Target, single-stranded DNA-binding protein from Corynebacterium: MGATFVTIQGNLTEDPTYNNYPPSTTQLTRFRLAASKRRKTDDKDDSGKEIWVESDHLYIDVKCWGKLANNCRMSLRRGHPVTVTGKLITESWQETIYNAEGKQEAVMRSKIVLVASQVAFNLANFQVNSIKTETMTHTIPGSEEMKVRDSATFDFEAERREREQRERELASVSAAAPSFSDEAYNAMAGQEGGEQGSVDTPF

Starting nanobody (numbered sequentially, not by an antibody scheme): QVQLVESGGGLVQAGGSLRLSCAASGFDSSDSLDYWYRQAPGKEREWVAAIINGDGTTEYADSVKGRFTISRDNAKNTVYLQMNSLKPEDTAVYYCYVVAFGDYWGQGTQVTVSA

Predicted starting complex, target first:
């Protein structure tokens, strides 16, 4: 049986999670990717903008190992648009549940997982700074220089709290606008916290 | 339920060899990070050897490098630890630990190395 290789475009539904395993250079980053097909309708909203609908929803868990894992953990956040290339595998496991009579039962669970070989940031609606992990930075003019950071020492909870506060502040400003527009919503497809996007229907 | 079952432990004289096996049942993944850990009496659990299932890369703690070899048979869903030139300091309960999308511990197998 041959491997199934795919390329999937989508947005992160949540911030990545990570674990650091001995030796300390062995890292695993996991994130969930939401992909969907968008179709323009003939309808328009109150401001005259085209109305879009989503279909063909796909949610898939992605694993990244090693150096790619560290770079994804440091670079990616909820809502970021990426293209992921890798192989699909099925992971399966038994769980114990209780039946209607209160007795234990073993049930098989399974999940299709994308083991990433490449992760690419989609720049259609985002600008980025970059750094090669071994050498020089490429900083957007007018921005502060970016530094290579080690996920083992970075305070992700502090960064997440600050970002969520910033998102709440932006949402209060955007809520005053008549169109919570396709651009803002779709550019942030996982960022606006899936208010409606119940993006957590994994298998 | 997921079970990782270690076997192959026992009593051996210093300088001897043992081969540990860890068979997984109720779990299957072709992309995992597999470990052997050990815990000596009164000490913290420590990693001993690791293998990345995807590319076969192995790593060893300095205390066992050159003496122990980790390997995996994907068809049998089993991880092995070949332990050669055993020392009394290697006396411990040996655990397998498997990381995939989830992670799982085995129950442990006792290895005792007599002087």
């Amino acid at each position: 049986m041959g491997a199934t290789f795919v390329t999937i475009q989508g947005n992160l539904t949540e911030d990545p999670t990570y674990n650091n395993y001995p030796p300390s250079t062995t890292q695993l980053t996991r994130f969930r990717l939401a992909a969907s097909k968008r179709r323009k309708t003939d309808d328009k909203d109150d401001s005259g903008k085209e109305i879009w609908v989503e279909s063909d929803h796909l949610y898939i868990d992605v694993k990244c190992w090693g150096k790619l894992a560290n770079n994804c953990r440091m670079s990616l956040r909820r809502g970021h648009p990426v293209t992921v290339t890798g192989k699909l595998i099925t992971e399966s496991w038994q769980e114990t549940i209780y039946n209607a009579e209160g007795k234990q039962e073993a049930v098989m669970r399974s999940k299709i997982v994308l083991v990433a070989s490449q992760v690419a940031f989609n720049l259609a609606n985002f600008q980025v700074n970059s750094i090669k992990t071994e050498t020089m930075t490429h900083t957007i003019p007018g921005s502060e220089e970016m530094k290579v950071r080690d996920s083992a020492t970075f305070d992700f909870e502090a960064e997440r709290r600050e970002r969520e506060q910033r998102e709440r502040e932006l949402a209060s400003v955007s809520a005053a606008a008549p169109s919570f527009s396709d651009e803002a919503y779709n550019a942030m497809a996982g960022q606006e916290g899936g208010e409606q996007g119940s993006v957590d229907t994994p298998f | 339920q997921v079970q990782l079952v270690e076997s192959g432990g026992g009593l051996v004289q210093a300088g001897g060899s043992l081969r540990l096996s860890c068979a997984a049942s109720g779990f299957d993944s072709s992309d995992s990070l597999d470990y052997w850990y050990r815990q000596a009496p009164g000490k913290e659990r420590e990693w001993v050897a690791a293998i990345i299932n995807g590319d076969g890369t192995t790593e060893y703690a300095d205390s066992v490098k050159g003496r122990f070899t980790i390997s995996r048979d994907n068809a049998k869903n089993t991880v092995y630890l070949q332990m050669n030139s055993l020392k009394p300091e290697d006396t411990a309960v040996y655990y397998c630990y498997v990381v995939a999308f989830g992670d799982y511990w085995g129950q442990g197998t006792q290895v005792t190395v007599s002087a």

All structures and binding outcomes here come from computational prediction, not measurement.

## Design 1

The starting nanobody, our initial reference, receives L33Y, G54F and T58I. In CDR1, Leu33 rests against target Tyr21, Thr26 and Trp65; in CDR2, Gly54 and Thr58 make no lasting contact. The predicted binding outlook is strongly negative. No reliable pose emerges, so the contacts cannot say which substitution is responsible.

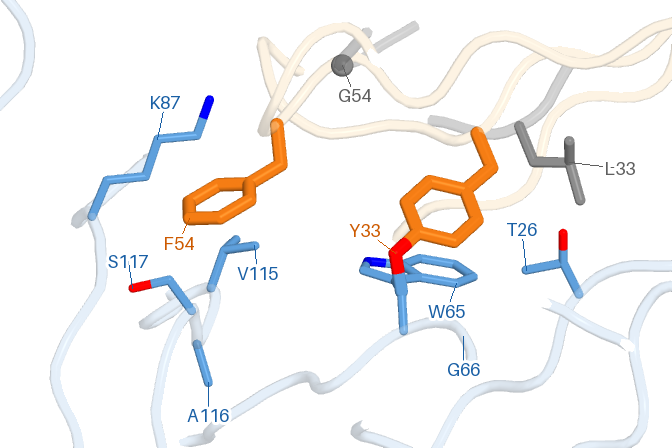
L33Y and G54F near target Thr26, Trp65 and Lys87, with old side chains gray, new ones orange and target residues blue. In every panel, a dashed line is a polar contact in that particular model; the text follows the consensus of the predictions, so the two can differ.

## Design 2

D28P, Y35V and V99D alter Asp28, whose backbone pairs with target Ser92, and Tyr35 and CDR3's Val99, which both touch target Tyr21. Tyr35 also hydrogen-bonds to target Pro22. The bottom line is much poorer predicted binding. The nanobody cannot be placed confidently. Proline lacks a backbone NH, and the other substitutions remove hydrophobic surface, so any could contribute.

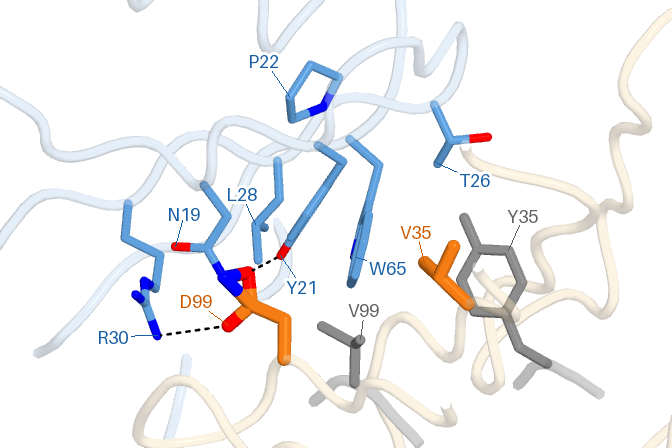
V99D and Y35V near target Tyr21, Pro22 and Trp65.

## Design 3

D28G, D31P and S32A all fall in CDR1. Asp28 pairs with target Ser92, and Ser32 grazes target Trp65. Asp31 forms a salt bridge with target Lys63, hydrogen-bonds to Trp65 and touches Val115. Carrying these substitutions, the nanobody is probably a far weaker binder than the reference. Its placement is uncertain, perhaps through lost charge pairing or an altered loop shape.

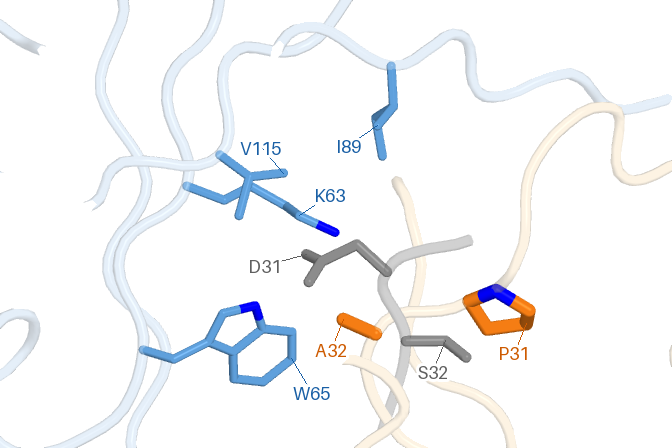
D31P and S32A laid onto the reference pose, near target Lys63 and Trp65.

## Design 4

D31I, V99L and A100L replace Asp31, the partner of target Lys63; Val99, against target Tyr21; and Ala100, whose backbone bonds to target Arg30. As modeled, they appear to impair binding severely. No trustworthy complex results. Isoleucine offers the lysine no countercharge, though the leucines may also matter.

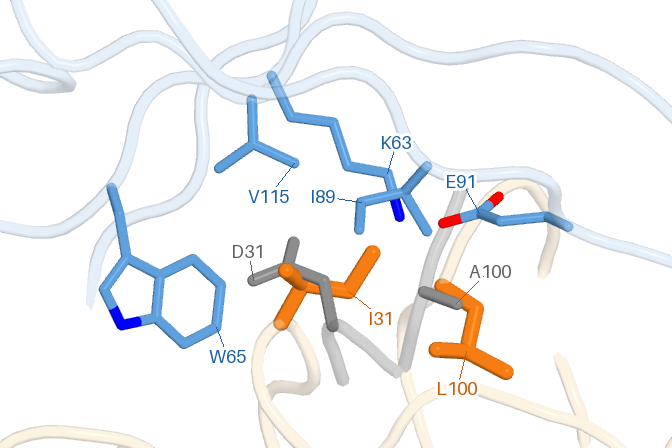
D31I and A100L near target Lys63, Trp65 and Glu91.

## Design 5

With S29N and F101K, the residues changed are Ser29, hydrogen-bonded to target Glu91, and Phe101, lying against target Arg30, Asp61, Lys63 and Lys111. The pair likely makes the nanobody a much looser binder. The pose is unresolved; a lysine among those mostly positive side chains could be repelled.

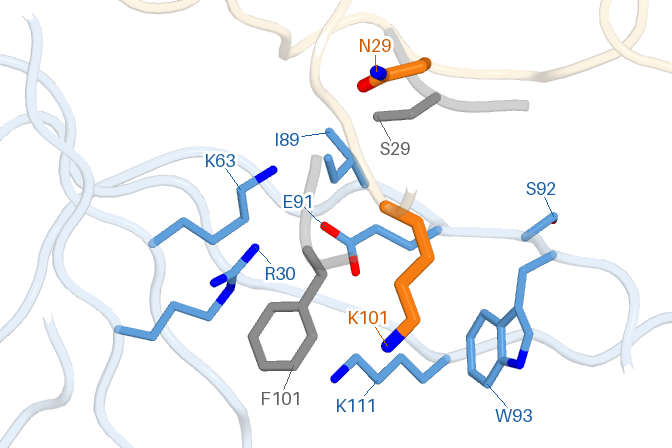
F101K and S29N near target Arg30, Lys63, Glu91 and Lys111.

## Design 6

S29Y, S30I and F101Q revisit Ser29, beside target Glu91, and Phe101, beside target Arg30, adding Ser30, which brushes target Ile89. The predicted outlook is very unfavorable. Again no dependable pose appears. Glutamine is neutral, so repulsion cannot explain both designs; losing the phenyl ring or Ser29 could.

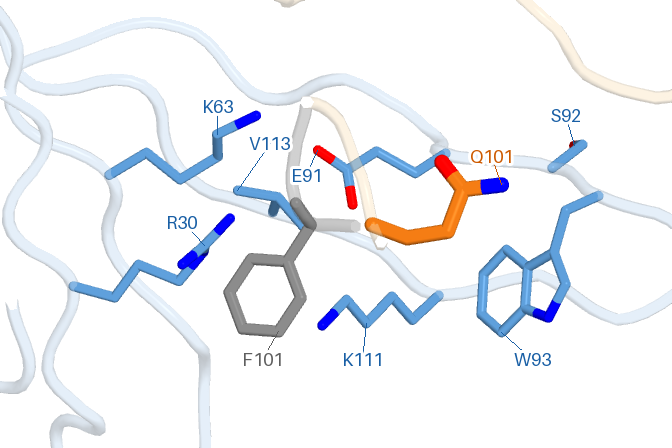
F101Q near target Arg30, Lys63 and Glu91.

## Design 7

D31Y, L33W and V99I enlarge Asp31 and Leu33, both touching target Trp65, and Val99, touching target Tyr21. The prediction comes down to far poorer binding. The model settles on no clear arrangement, possibly because of crowding or the missing salt bridge.

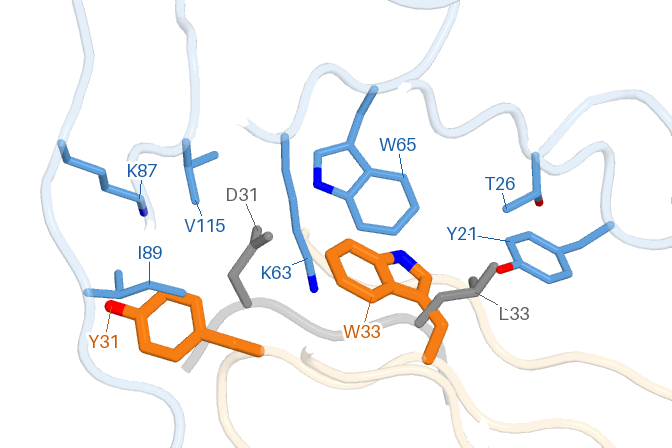
D31Y and L33W near target Tyr21, Lys63 and Trp65.

## Design 8

G26Y, D31M and Y35W replace Gly26, backbone-paired with target Gln94; Asp31, paired with target Lys63; and Tyr35, against target Tyr21 and Pro22. This nanobody probably binds much more weakly than the reference. Without a credible pose the cause stays open, but methionine and tryptophan remove the carboxylate and hydroxyl their predecessors offered.

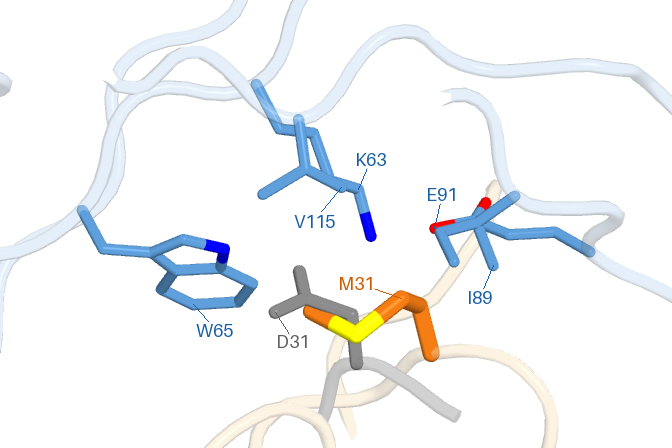
D31M near target Lys63, Trp65 and Glu91.

## Design 9

D31L and A100G change Asp31, at target Lys63 and Trp65, and Ala100, backbone-bonded to target Arg30. In the model, they appear to weaken binding greatly. The docking is uncertain. Leucine roughly matches aspartate's shape, hinting that polarity matters here, although glycine could also loosen CDR3.

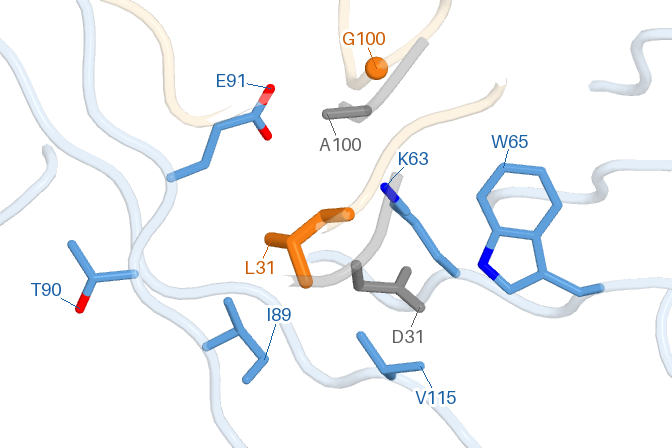
D31L and A100G near target Lys63, Trp65 and Val115.

## Design 10

D28T, L33Y and G54F replace Asp28, backbone-paired with target Ser92; Leu33, against target Tyr21, Thr26 and Trp65; and Gly54, which has no steady partner. Together they likely make a tighter binder, and this becomes the reference.

Thr28 keeps the backbone pairing and adds a hydrogen bond to Ser92. Tyr33 stays against Thr26 and Trp65 but leaves Tyr21, Phe54 reaches target Lys87, and binder Val99 gains Trp65. Rings can cover both an indole and a lysine's hydrocarbon stem, which may help. Design 1 had the same rings, so the difference lies in adding D28T, omitting T58I, or both.

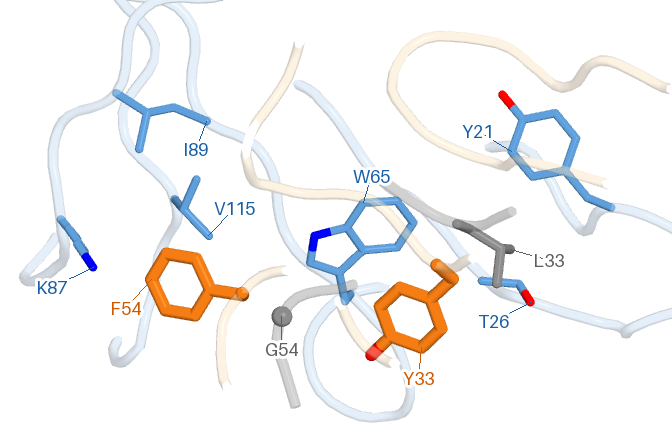
L33Y and G54F near target Thr26, Trp65 and Lys87.

## Design 11

G26A and D31A alter the new reference at Gly26, paired with target Gln94, and Asp31, still bonded to target Lys63 and Trp65. The binding outlook is predicted to be sharply negative. No convincing pose remains. Alanine is small, so lost polar contacts seem a likelier cause than crowding at position 31, though G26A may contribute.

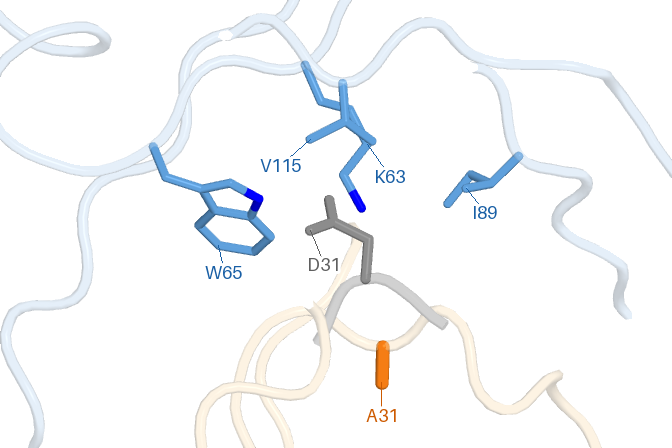
D31A laid onto the reference pose, near target Lys63 and Trp65.

## Design 12

A100V and D103S lie in CDR3, where Ala100's backbone now bonds to target Lys63 and Asp103 touches target Tyr21. The bottom line is greatly improved predicted binding, and both substitutions are carried forward.

Val100 and Ser103 keep those contacts while the pose shifts. Binder Thr28 gains a backbone hydrogen bond to target Ser92, and binder Phe101 loses its bond to target Arg30. Valine may stiffen the loop, and serine removes a charge beside an aromatic ring, but the contacts do not explain so large a gain.

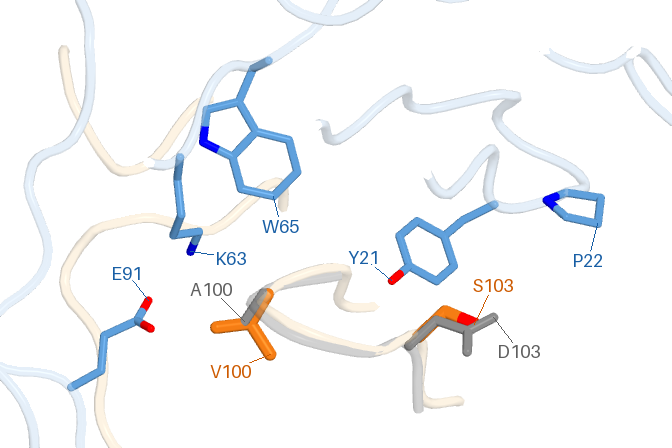
A100V and D103S near target Tyr21, Lys63 and Trp65.

## Design 13

Y33H and V99L change Tyr33 and Val99, which both meet target Thr26 and Trp65; Val99 also touches target Tyr21. With them, the nanobody is probably a weaker binder than the reference. Leu99 retains valine's partners, whereas His33 keeps only Trp65. The smaller, more polar ring may cover this patch less well, though leucine's effect cannot be separated out.

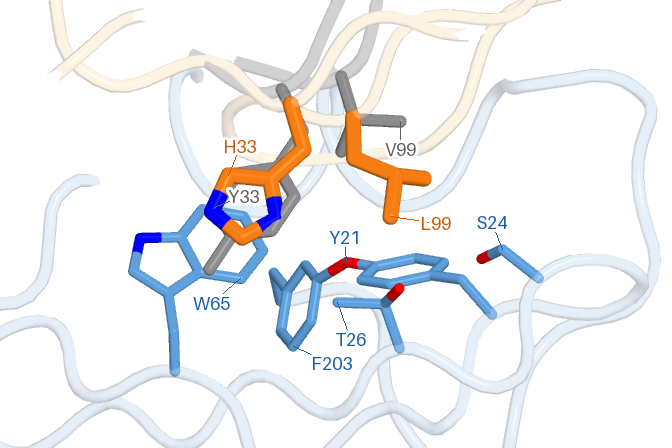
V99L and Y33H near target Tyr21, Thr26 and Trp65.

## Design 14

G26S and G102P replace Gly26, paired with target Gln94, and Gly102, which skims target Tyr21. The modeled pair appears to impair binding.

Ser26 keeps the pairing and adds contact with Gln94, and Pro102 still only skims Tyr21. However, the pose moves: binder Gln1 and Thr28 lose backbone hydrogen bonds to target Gln94 and Ser92, and Phe101 leaves target Glu91 for Asn19, Leu28 and Arg30. Either glycine may allow a backbone shape that its replacement resists.

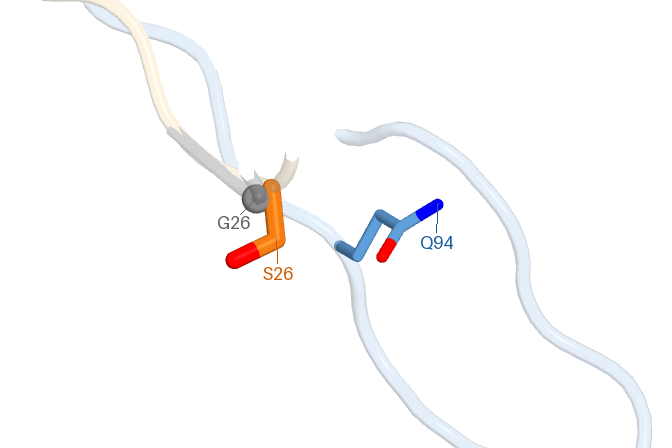
G26S beside target Gln94.

## Design 15

D31M, F54Q and F101Q replace Asp31, at target Lys63; Phe54, against target Lys87 and Val115; and Phe101, now against target Glu91 and Trp93. They likely loosen binding drastically. The complex cannot be modeled with confidence, plausibly because the salt bridge and aromatic contacts disappear together.

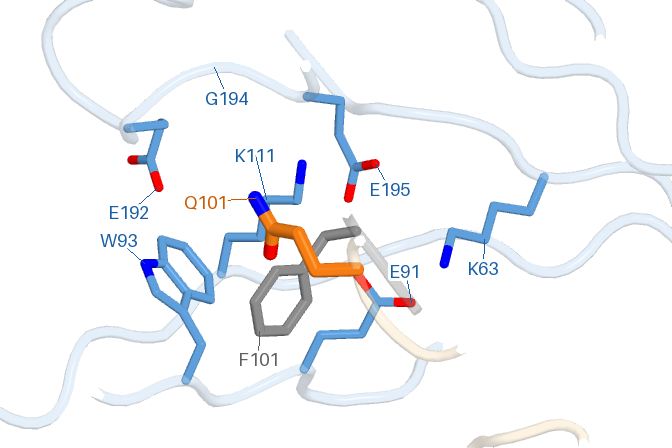
F101Q near target Glu91 and Trp93.

## Design 16

I52Y, D55G and G56D change CDR2 residues with no consistent target contact. The predicted outlook is positive, and this design becomes the reference. The new residues make no steady contact either, but binder Ser103 gains a hydrogen bond to the backbone of target Gly193. Any benefit is presumably indirect, perhaps through loop shape.

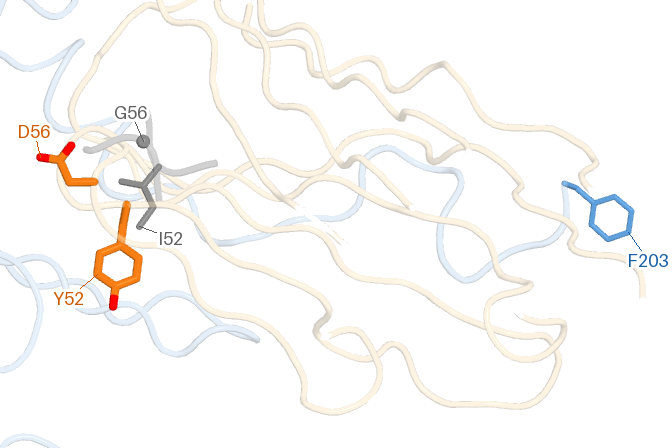
I52Y and G56D, with target Phe203.

## Design 17

Y35T, F54L and S103V replace Tyr35, now touching target Ser24 and hydrogen-bonded to Thr26; Phe54, against target Lys87 and Val115; and Ser103, at target Tyr21 and Gly193. The net prediction is much poorer binding.

Leu54 keeps its partners and adds target Ile89, but Thr35 and Val103 lose steady contact. The pose shifts, bringing some new packing while breaking hydrogen bonds from binder Thr28, Tyr37 and Tyr97 to target Ser92, Ser24 and Pro22, respectively. Threonine probably lacks the reach, and valine has no hydroxyl.

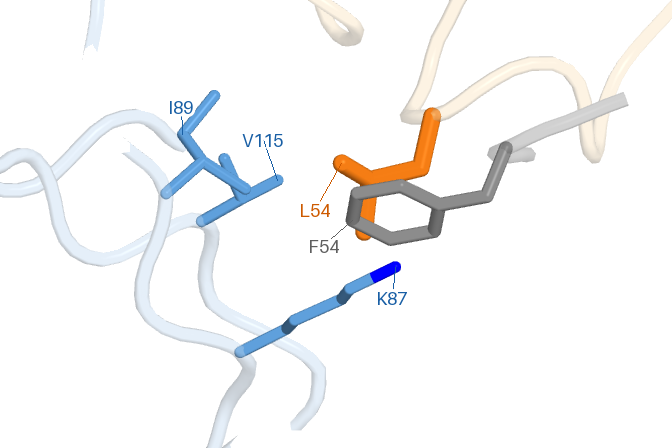
F54L near target Lys87, Ile89 and Val115.

## What the predictions favor

Design 16 is the best overall, with a confidently modeled interface and far better predicted binding than the start. It carries D28T, L33Y, I52Y, G54F, D55G, G56D, A100V and D103S.

Final sequence: QVQLVESGGGLVQAGGSLRLSCAASGFTSSDSYDYWYRQAPGKEREWVAAIYNFGDTTEYADSVKGRFTISRDNAKNTVYLQMNSLKPEDTAVYYCYVVVFGSYWGQGTQVTVSA

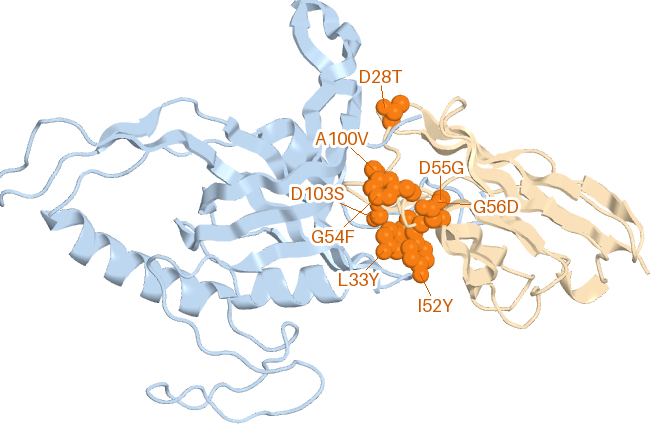
The final complex, with the target pale blue, the binder pale orange and side chains that differ from the start as orange spheres.

The predictions favor a CDR1 that pairs with the target strand around Ser92 and Gln94, using Gly26 and Thr28, with a small hydroxyl side chain at 29 for target Glu91. They favor aspartate at 31 for target Lys63 and Trp65, despite the like charge of nearby Glu91. Every design replacing Asp31 fares far worse, although none changes it alone.

Around it, they favor rings and compact hydrophobic groups: Tyr33 and Val99 against target Thr26 and Trp65, Phe54 against target Lys87 and Val115, and Phe101 against target Trp93 and the helix bearing Tyr185, Met188 and Ala189. Binder Tyr35, Tyr37 and Tyr97 supply packing and hydrogen bonds along target Pro22 to Thr26. Val100 holds target Lys63 through its backbone, and small, polar Ser103 reaches target Tyr21 and Gly193.

Since the substitutions came in groups, the cautions are inferences: avoid removing the charge at 31, putting polar side chains at 101, shortening Tyr35, or restricting the backbone at Gly26 and Gly102.